# Substitutions in a minibinder against a Neokomagataea response regulator

The target is a response regulator from Neokomagataea, possibly a single domain of it.

Target sequence: MTHSRTALVVEDDFIIRLCLTEFLEGEGFSVAEASGLEEVEAILDGGTTFDVLITDYYLTNSTGPEVVSAARKKQPSLPVIYISGNDVAPDGTSPLARHLTKPYALEDVLSAIDALTISSSR

Starting binder: SKAAEVEEIFKPFFEEYKEAREVVKEVIEKLEKMSPSQQEDLIKILRERPRAILKRLIRERRKRQ

Predicted structure:
Amino acid sequence: MTHSRTALVVEDDFIIRLCLTEFLEGEGFSVAEASGLEEVEAILDGGTTFDVLITDYYLTNSTGPEVVSAARKKQPSLPVIYISGNDVAPDGTSPLARHLTKPYALEDVLSAIDALTISSSR
Amino acid sequence: SKAAEVEEIFKPFFEEYKEAREVVKEVIEKLEKMSPSQQEDLIKILRERPRAILKRLIRERRKRQ
Repeated sequence: MTHSRTALVVEDDFIIRLCLTEFLEGEGFSVAEASGLEEVEAILDGGTTFDVLITDYYLTNSTGPEVVSAARKKQPSLPVIYISGNDVAPDGTSPLARHLTKPYALEDVLSAIDALTISSSR
Repeated sequence: SKAAEVEEIFKPFFEEYKEAREVVKEVIEKLEKMSPSQQEDLIKILRERPRAILKRLIRERRKRQ
């Protein structure tokens, strides 16, 4: 084992964010946490890069798309998982993004990460 | 009950951390709004590292005060 996968988790609810972080760390990820765009920008300014970004679609003072835009300035092909309620129409055709609808199980998050980061045989 | 499971997980720390009972109340309030699958996920996580998680919860609560 030469490298663990790294994830950025963006969620404004602390208990939900803690659940995601603890779960992913238990799966071997290194996890950075943010509650919104300002914290994401501070992390990105530090030079950290990620294998996946997991973000709520709506945050208290920002949106998931704004977070993704900021992150993709540094990593244009960064895989993303959006977490949303039923009021967001998912884009199921993007190879760089997946949507999970609330409520979700933690295993659904892991499955979505694996789907985004597994190379196609084609 | 799921509330009782959360209390039992953190009960060993009630004497050590003065905020533990308030933190447990907040965790239970959130857990009760979760789906059954998410409740099971949260309880499993809490059982794995209860002291470390309690310390994180206390730290976050102190930030809000």

All structures here are computed, so every effect on binding is a prediction rather than a measurement.

## p.Glu7Tyr + p.Gln38Lys

How does this pair compare with the starting binder, our first reference?

It is predicted to be strongly deleterious. Binder Glu7, in helix 1, has no lasting contact, while Gln38, in helix 3, rests on target Pro103 and hydrogen-bonds to the Tyr104 backbone. The mutant cannot be placed reliably; a charge may fit poorly at 38.

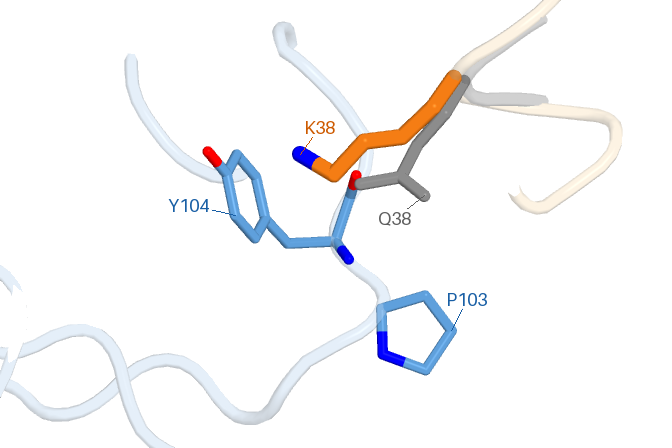
The p.Gln38Lys substitution overlaid on the reference pose near Pro103 and Tyr104, with the old side chain gray, the new orange and target residues blue. Only one of the repeated predictions is pictured each time, with dashes for its possible hydrogen bonds; the text goes by what most predictions agree on, which may be fewer bonds.

## p.Val27Trp + p.Gln38Leu + p.Arg56Leu + p.Glu60Ile

What follows from hydrophobic substitutions across helices 2, 3 and 4?

The mutant ranks far worse, with no dependable pose. Leucine cannot reproduce binder Arg56's salt bridges to target Glu22 and Glu33, or Gln38's hydrogen bond, which may contribute.

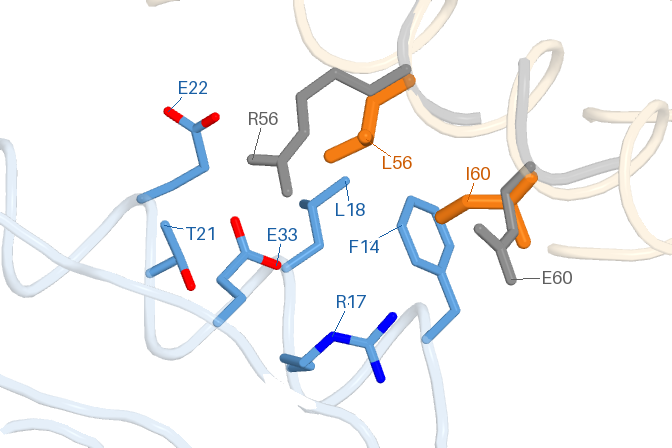
Overlay of p.Arg56Leu + p.Glu60Ile on the reference pose, near target Phe14, Glu22 and Glu33.

## p.Ile53Thr + p.Arg56Ser + p.Leu57Phe + p.Glu60Asp

How does helix 4 take these substitutions?

They are predicted to be very damaging. Binder Thr53 adds contact with target Leu18 and Phe57 with Ile15, while Asp60 stays on Phe14. But short, neutral Ser56 loses arginine's salt bridges, probably outweighing the extra packing.

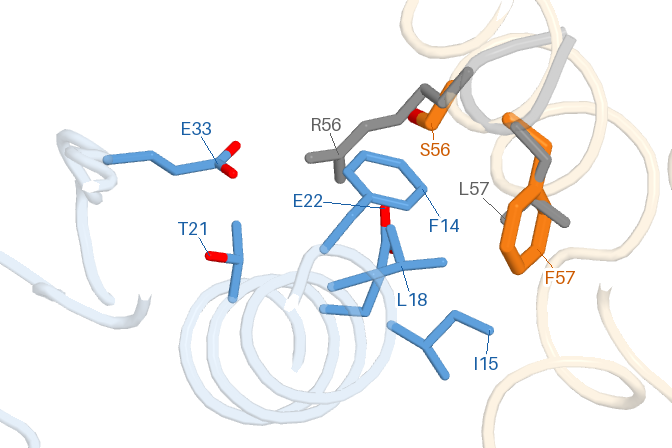
The p.Arg56Ser + p.Leu57Phe substitutions beside target Phe14, Leu18, Glu22 and Glu33.

## p.Ser37Thr + p.Leu42Phe + p.Ile45Phe + p.Arg56Glu

What happens when helix 3 gains bulk and position 56 reverses charge?

The predicted harm is large. Binder Phe42 spreads onto target Ile15 and Leu18, but Phe45 leaves Cys19, and Asp41 loses its hydrogen bond to the Leu106 backbone. Glu56 cannot pair with the target's glutamates and may repel them.

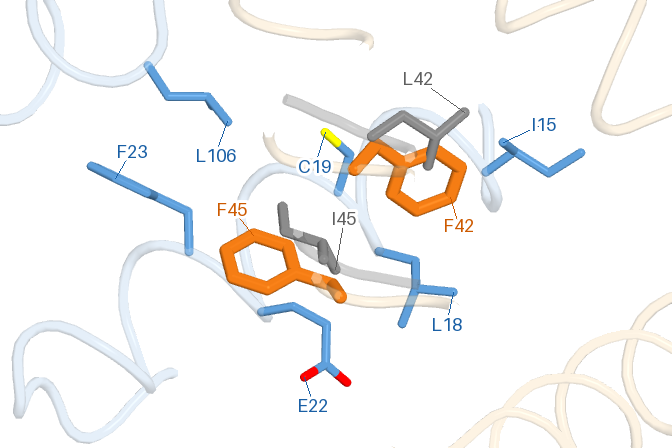
The p.Leu42Phe + p.Ile45Phe substitutions beside target Ile15, Cys19 and Phe23.

## p.Lys30Asn + p.Leu42His + p.Ile45Val + p.Glu60Phe

How do these substitutions in helices 2 to 4 fare?

They rank far worse, and the pose becomes uncertain. In the reference, binder Lys30 pairs with target Asp13, while Leu42 and Ile45 cover Cys19. Removing that charge and making the cover smaller or more polar could both matter.

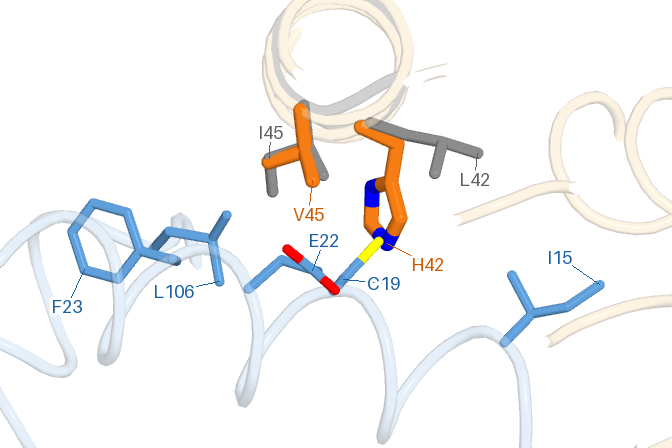
Overlay of p.Leu42His + p.Ile45Val on the reference pose, near target Cys19 and Phe23.

## p.Lys30Asn + p.Arg49Asn

What does asparagine do in helix 2 and the loop after helix 3?

The pair is predicted to be severely deleterious. Binder Asn30 still touches target Ile15 but loses Ile16 and the Asp13 salt bridge; Asn49 loses the bridge to Glu22. These acids appear to want long, positive partners.

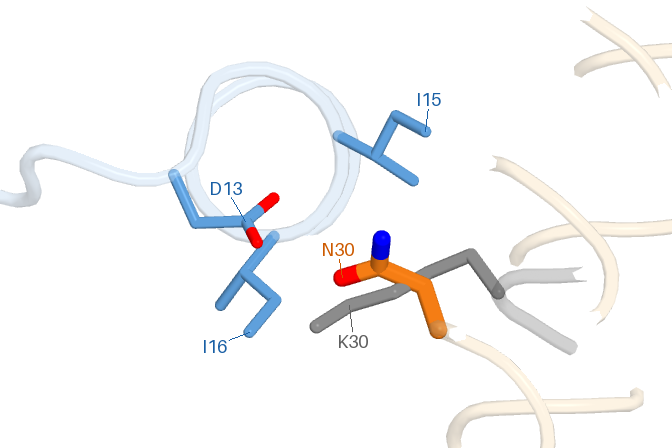
The p.Lys30Asn substitution beside target Asp13, Ile15 and Ile16.

## p.Glu26Ile + p.Ile53Leu

What comes of these aliphatic substitutions in helices 2 and 4?

They are predicted to be neutral, so the reference stands. Binder position 26 still only grazes target Ile15. Leu53, an isomer of its predecessor, stays against Glu22 and adds Leu18 without evident benefit.

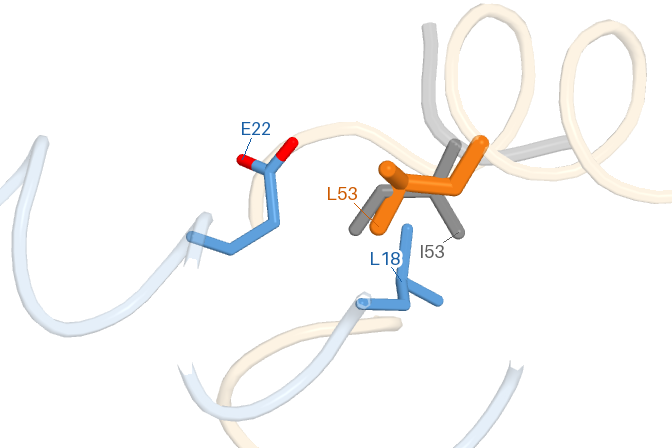
The p.Ile53Leu substitution beside target Leu18 and Glu22.

## p.Glu26Tyr + p.Val27Phe + p.Lys30His + p.Leu57Met

How do rings in helix 2 combine with methionine in helix 4?

The mutant ranks much worse. Binder Tyr26 and Phe27 settle against target Ile15, but His30 trades the Asp13 salt bridge for a hydrogen bond and leaves Ile16. Met57 only brushes Phe14. Added ring contacts apparently cannot compensate.

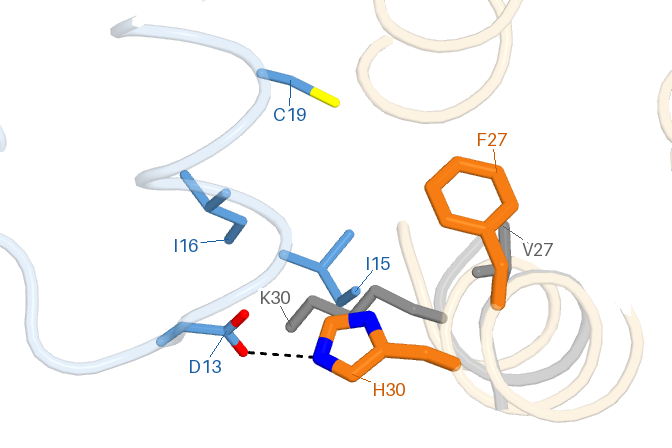
The p.Val27Phe + p.Lys30His substitutions beside target Asp13, Ile15 and Ile16.

## p.Gln38Met + p.Asp41Phe

What happens when these polar helix 3 residues turn hydrophobic?

The pair is predicted to be beneficial and becomes the reference. Binder Met38 lies against target Cys19, Tyr104 and Leu106, and Phe41 against Cys19, Glu22, Phe23 and Leu106, plausibly burying a largely nonpolar patch. The old residues' hydrogen bonds to the Tyr104 and Leu106 backbone pass to binder Ser35 and Ser37, and Ser37 also bonds to target Glu107.

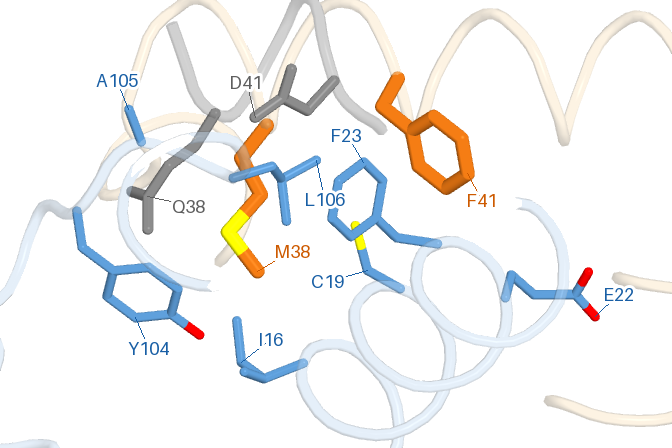
The p.Gln38Met + p.Asp41Phe substitutions beside target Cys19, Phe23, Tyr104 and Leu106.

## p.Val27Ile + p.Ser37Glu + p.Phe41Leu + p.Arg59Lys

How does this set, spanning helices 2 to 4, compare with the new reference?

It is predicted to be harmful. Smaller binder Leu41 loses target Glu22 and Leu106, Glu37 brings negative charge near Glu107, and Ile27 slips off Ile15. Any of these may count; position 59 stays out of contact.

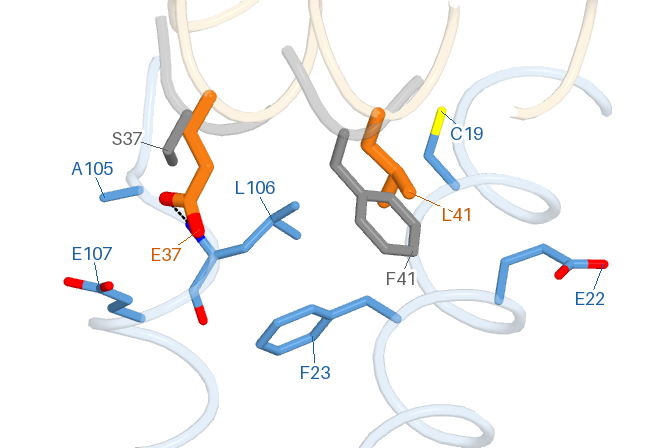
The p.Ser37Glu + p.Phe41Leu substitutions beside target Phe23, Leu106 and Glu107.

## p.Ser35Asp + p.Phe41Trp + p.Ile45Leu + p.Arg49Lys

What results from these changes to helix 3 and its flanking loops?

The mutant ranks worse. Binder Trp41 keeps phenylalanine's contacts and hydrogen-bonds to the target Cys19 backbone, and Leu45 stays on Glu22. However, Asp35 loses the Tyr104 backbone bond and Lys49 the Glu22 salt bridge, suggesting that charge alone is insufficient at 49.

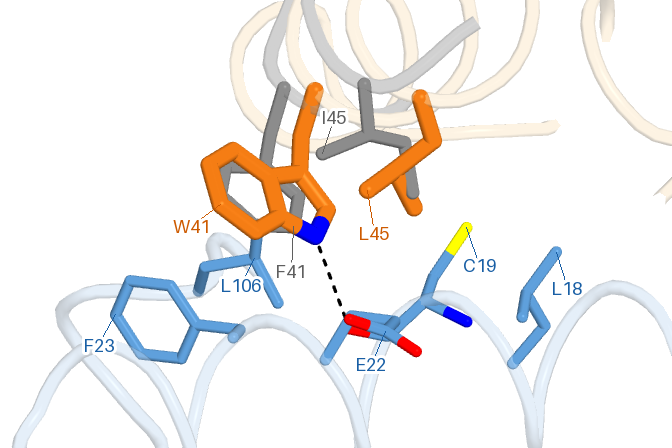
The p.Phe41Trp + p.Ile45Leu substitutions beside target Cys19, Glu22 and Phe23.

## p.Met38Lys + p.Arg56Gly + p.Leu57Trp + p.Arg64Tyr

What does lysine in helix 3 do alongside a remodeled helix 4?

Severe damage is predicted, with no trustworthy pose. Binder Lys38 would put charge into the patch around target Leu106. Gly56 gives up the Glu33 salt bridge and may loosen the helix.

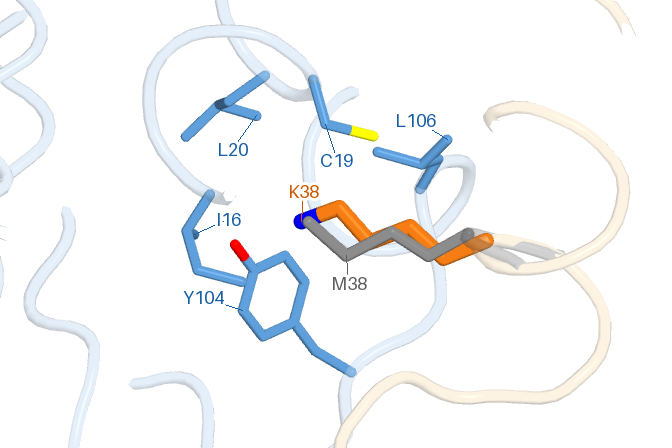
Overlay of p.Met38Lys on the reference pose, near target Cys19, Tyr104 and Leu106.

## p.Ala3Tyr + p.Lys30Glu + p.Met38Lys + p.Phe41Leu

How do these substitutions in helices 1 to 3 fare?

They are predicted to be deleterious. The binder docks differently: its Lys38 pairs with target Glu11, Asp12, Asp13 and Asp56, and Leu41 moves toward Pro103. Binder Glu30 loses the Asp13 bridge, and Tyr3 stays clear. New salt bridges need not mean a better complex.

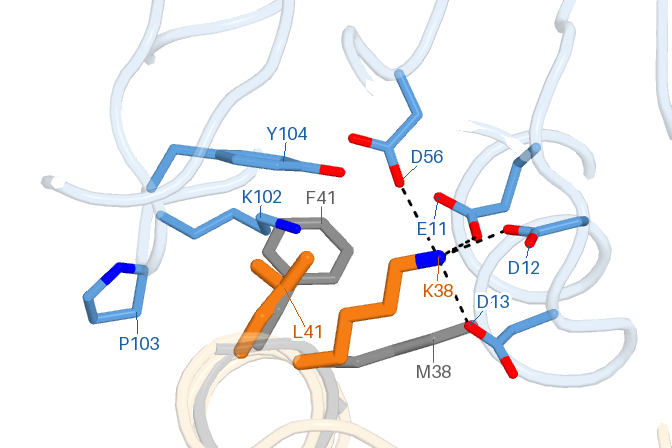
The p.Met38Lys + p.Phe41Leu substitutions, with the old binder overlaid on the new pose, near target Glu11, Asp13 and Pro103.

## p.Leu46Ala + p.Glu60Asp + p.Arg61Tyr + p.Arg64Ala

What follows from trimming position 46 in helix 3 and altering helix 4's end?

The set is predicted to be advantageous and becomes the reference. Binder Tyr61 replaces arginine against target Phe14, perhaps a better match of ring to ring. Yet Asp60 loses the salt bridge to target Arg17 and sits near Glu33, Ala64 hardly reaches Phe14, and position 46 makes no contact. The contacts do not clearly explain the gain.

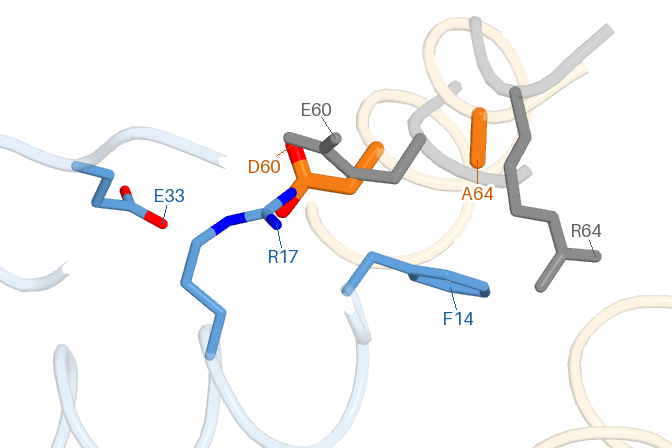
The p.Glu60Asp + p.Arg64Ala substitutions beside target Phe14, Arg17 and Glu33.

## p.Ser35Phe + p.Asp60Glu

What does a ring in the loop before helix 3 do, with glutamate back at 60?

This mutant ranks worse. Binder Glu60 regains the bridge to target Arg17, though it remains near Glu33. Phe35 lies against Pro103 and Tyr104 but loses serine's backbone hydrogen bond, a possible cost.

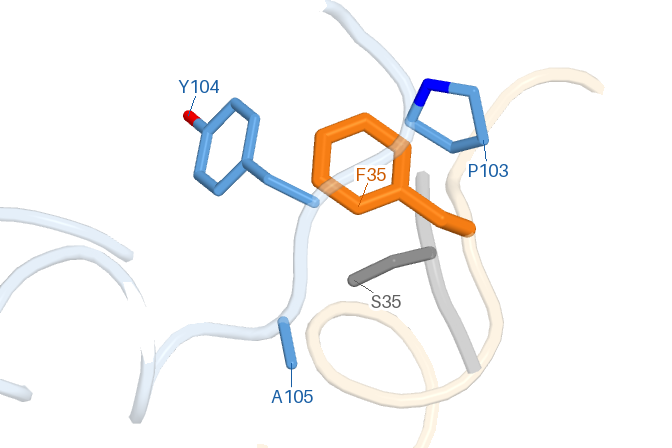
The p.Ser35Phe substitution beside target Pro103, Tyr104 and Ala105.

## p.Leu57His + p.Asp60Glu

And if Glu60 accompanies histidine in helix 4?

The pair is predicted to be harmful, although the bridge to target Arg17 returns. Binder His57 keeps leucine's contacts with Phe14, Ile15 and Leu18, but its polar ring may suit them poorly. Glu60 appears in both this mutant and the previous one, so it could also be responsible.

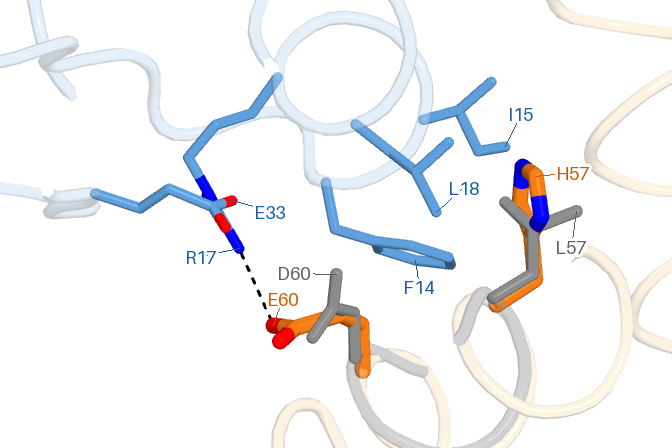
The p.Leu57His + p.Asp60Glu substitutions beside target Phe14, Arg17 and Leu18.

## p.Lys33Leu + p.Phe41Arg + p.Leu42Ile + p.Arg56Ala

What happens when this set moves an arginine from helix 4 to helix 3?

It ranks far worse. Binder Arg41 pairs with target Glu22, and Ile42 adds Ile15, but Ala56 loses the bridges to Glu22, Glu25 and Glu33. Binder Lys30 also leaves target Ile15 and Ile16. The relocated charge seems a poor exchange.

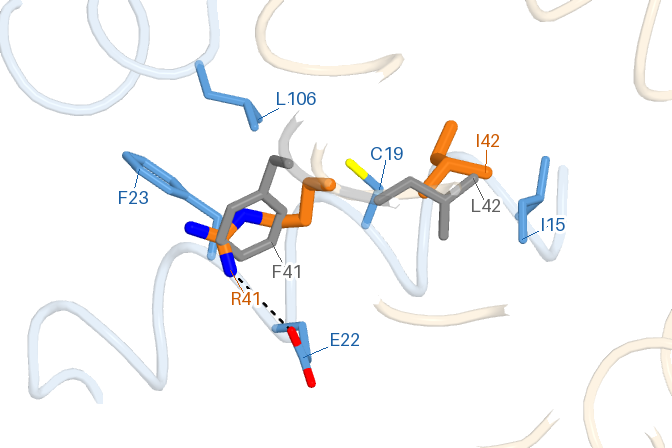
The p.Phe41Arg + p.Leu42Ile substitutions beside target Cys19, Glu22 and Phe23.

## p.Ser37Gln + p.Arg59Ile

How do these substitutions in helices 3 and 4 compare?

They are predicted to be tolerated, leaving the reference unchanged. Binder Gln37 preserves the hydrogen bond to the target Leu106 backbone without adding charge. Arg59 only skims target Glu33, so isoleucine probably forfeits little.

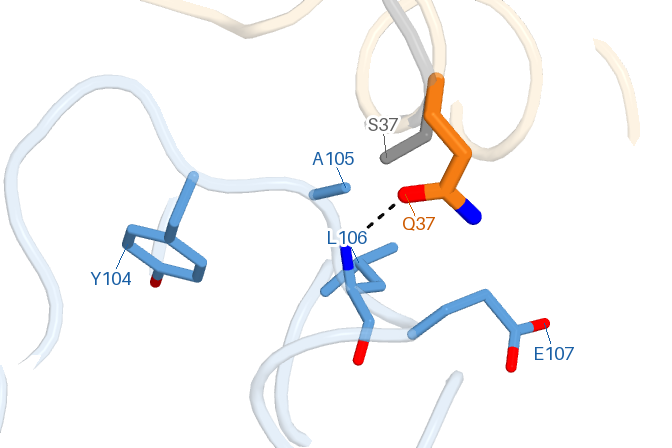
The p.Ser37Gln substitution beside target Ala105, Leu106 and Glu107.

## p.Glu26Met + p.Leu57Met

What does methionine do in helices 2 and 4?

The pair is predicted to be harmless, and the reference stays. Binder Met57 sits more loosely over target Phe14 and Leu18 and leaves Ile15, while Met26 now meets Phe14. The changes may offset each other.

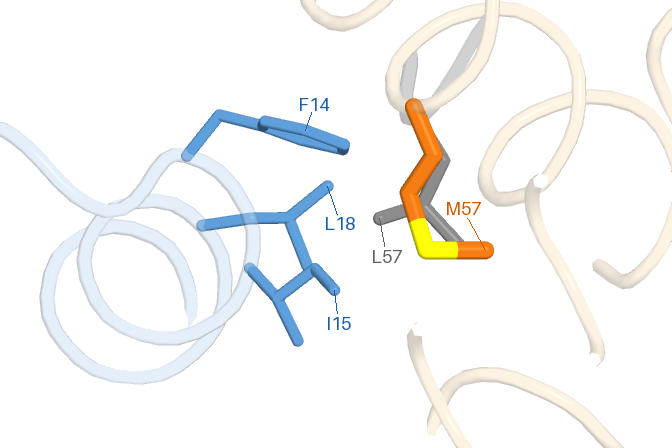
The p.Leu57Met substitution beside target Phe14, Ile15 and Leu18.

## What this target wants

The best design carries p.Gln38Met + p.Asp41Phe + p.Leu46Ala + p.Glu60Asp + p.Arg61Tyr + p.Arg64Ala. It ranks far better than the start, with a confidently predicted interface.

Final binder: SKAAEVEEIFKPFFEEYKEAREVVKEVIEKLEKMSPSMQEFLIKIARERPRAILKRLIRDYRKAQ

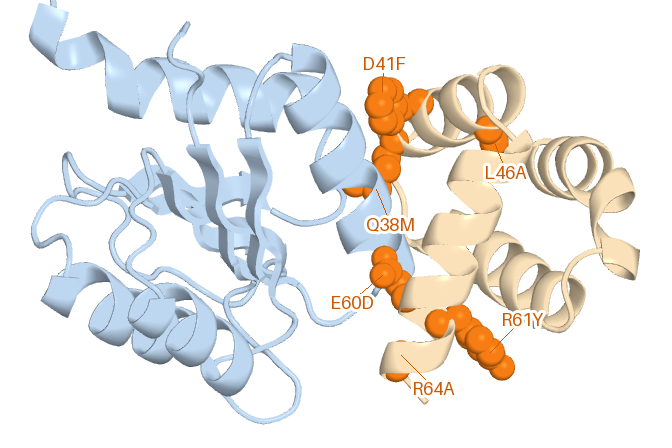
The final complex, with the target pale blue, the binder pale orange and side chains that differ from the start as orange spheres.

No substitution is tested alone, so individual roles remain inferences. The predictions favor hydrophobic packing bordered by positive charges. Binder Met38 and Phe41 cover the patch formed by target Cys19, Phe23, Tyr104 and Leu106, with aliphatic Leu42 and Ile45 alongside. A nonpolar residue at binder 57 and tyrosine at 61 suit target Phe14.

At the edges, the predictions favor binder Lys30 facing target Asp13, Arg49 facing Glu22, and Arg56 facing Glu22, Glu25 and Glu33; every mutant replacing one of them ranks worse. Neutral polar residues at binder 35 and 37 satisfy the target backbone at Tyr104 and Leu106, while positions 26, 53 and 59 allow some variation.

The predictions argue against lysine at binder 38, an acid at 37 near target Glu107, and giving up those basic residues for extra packing.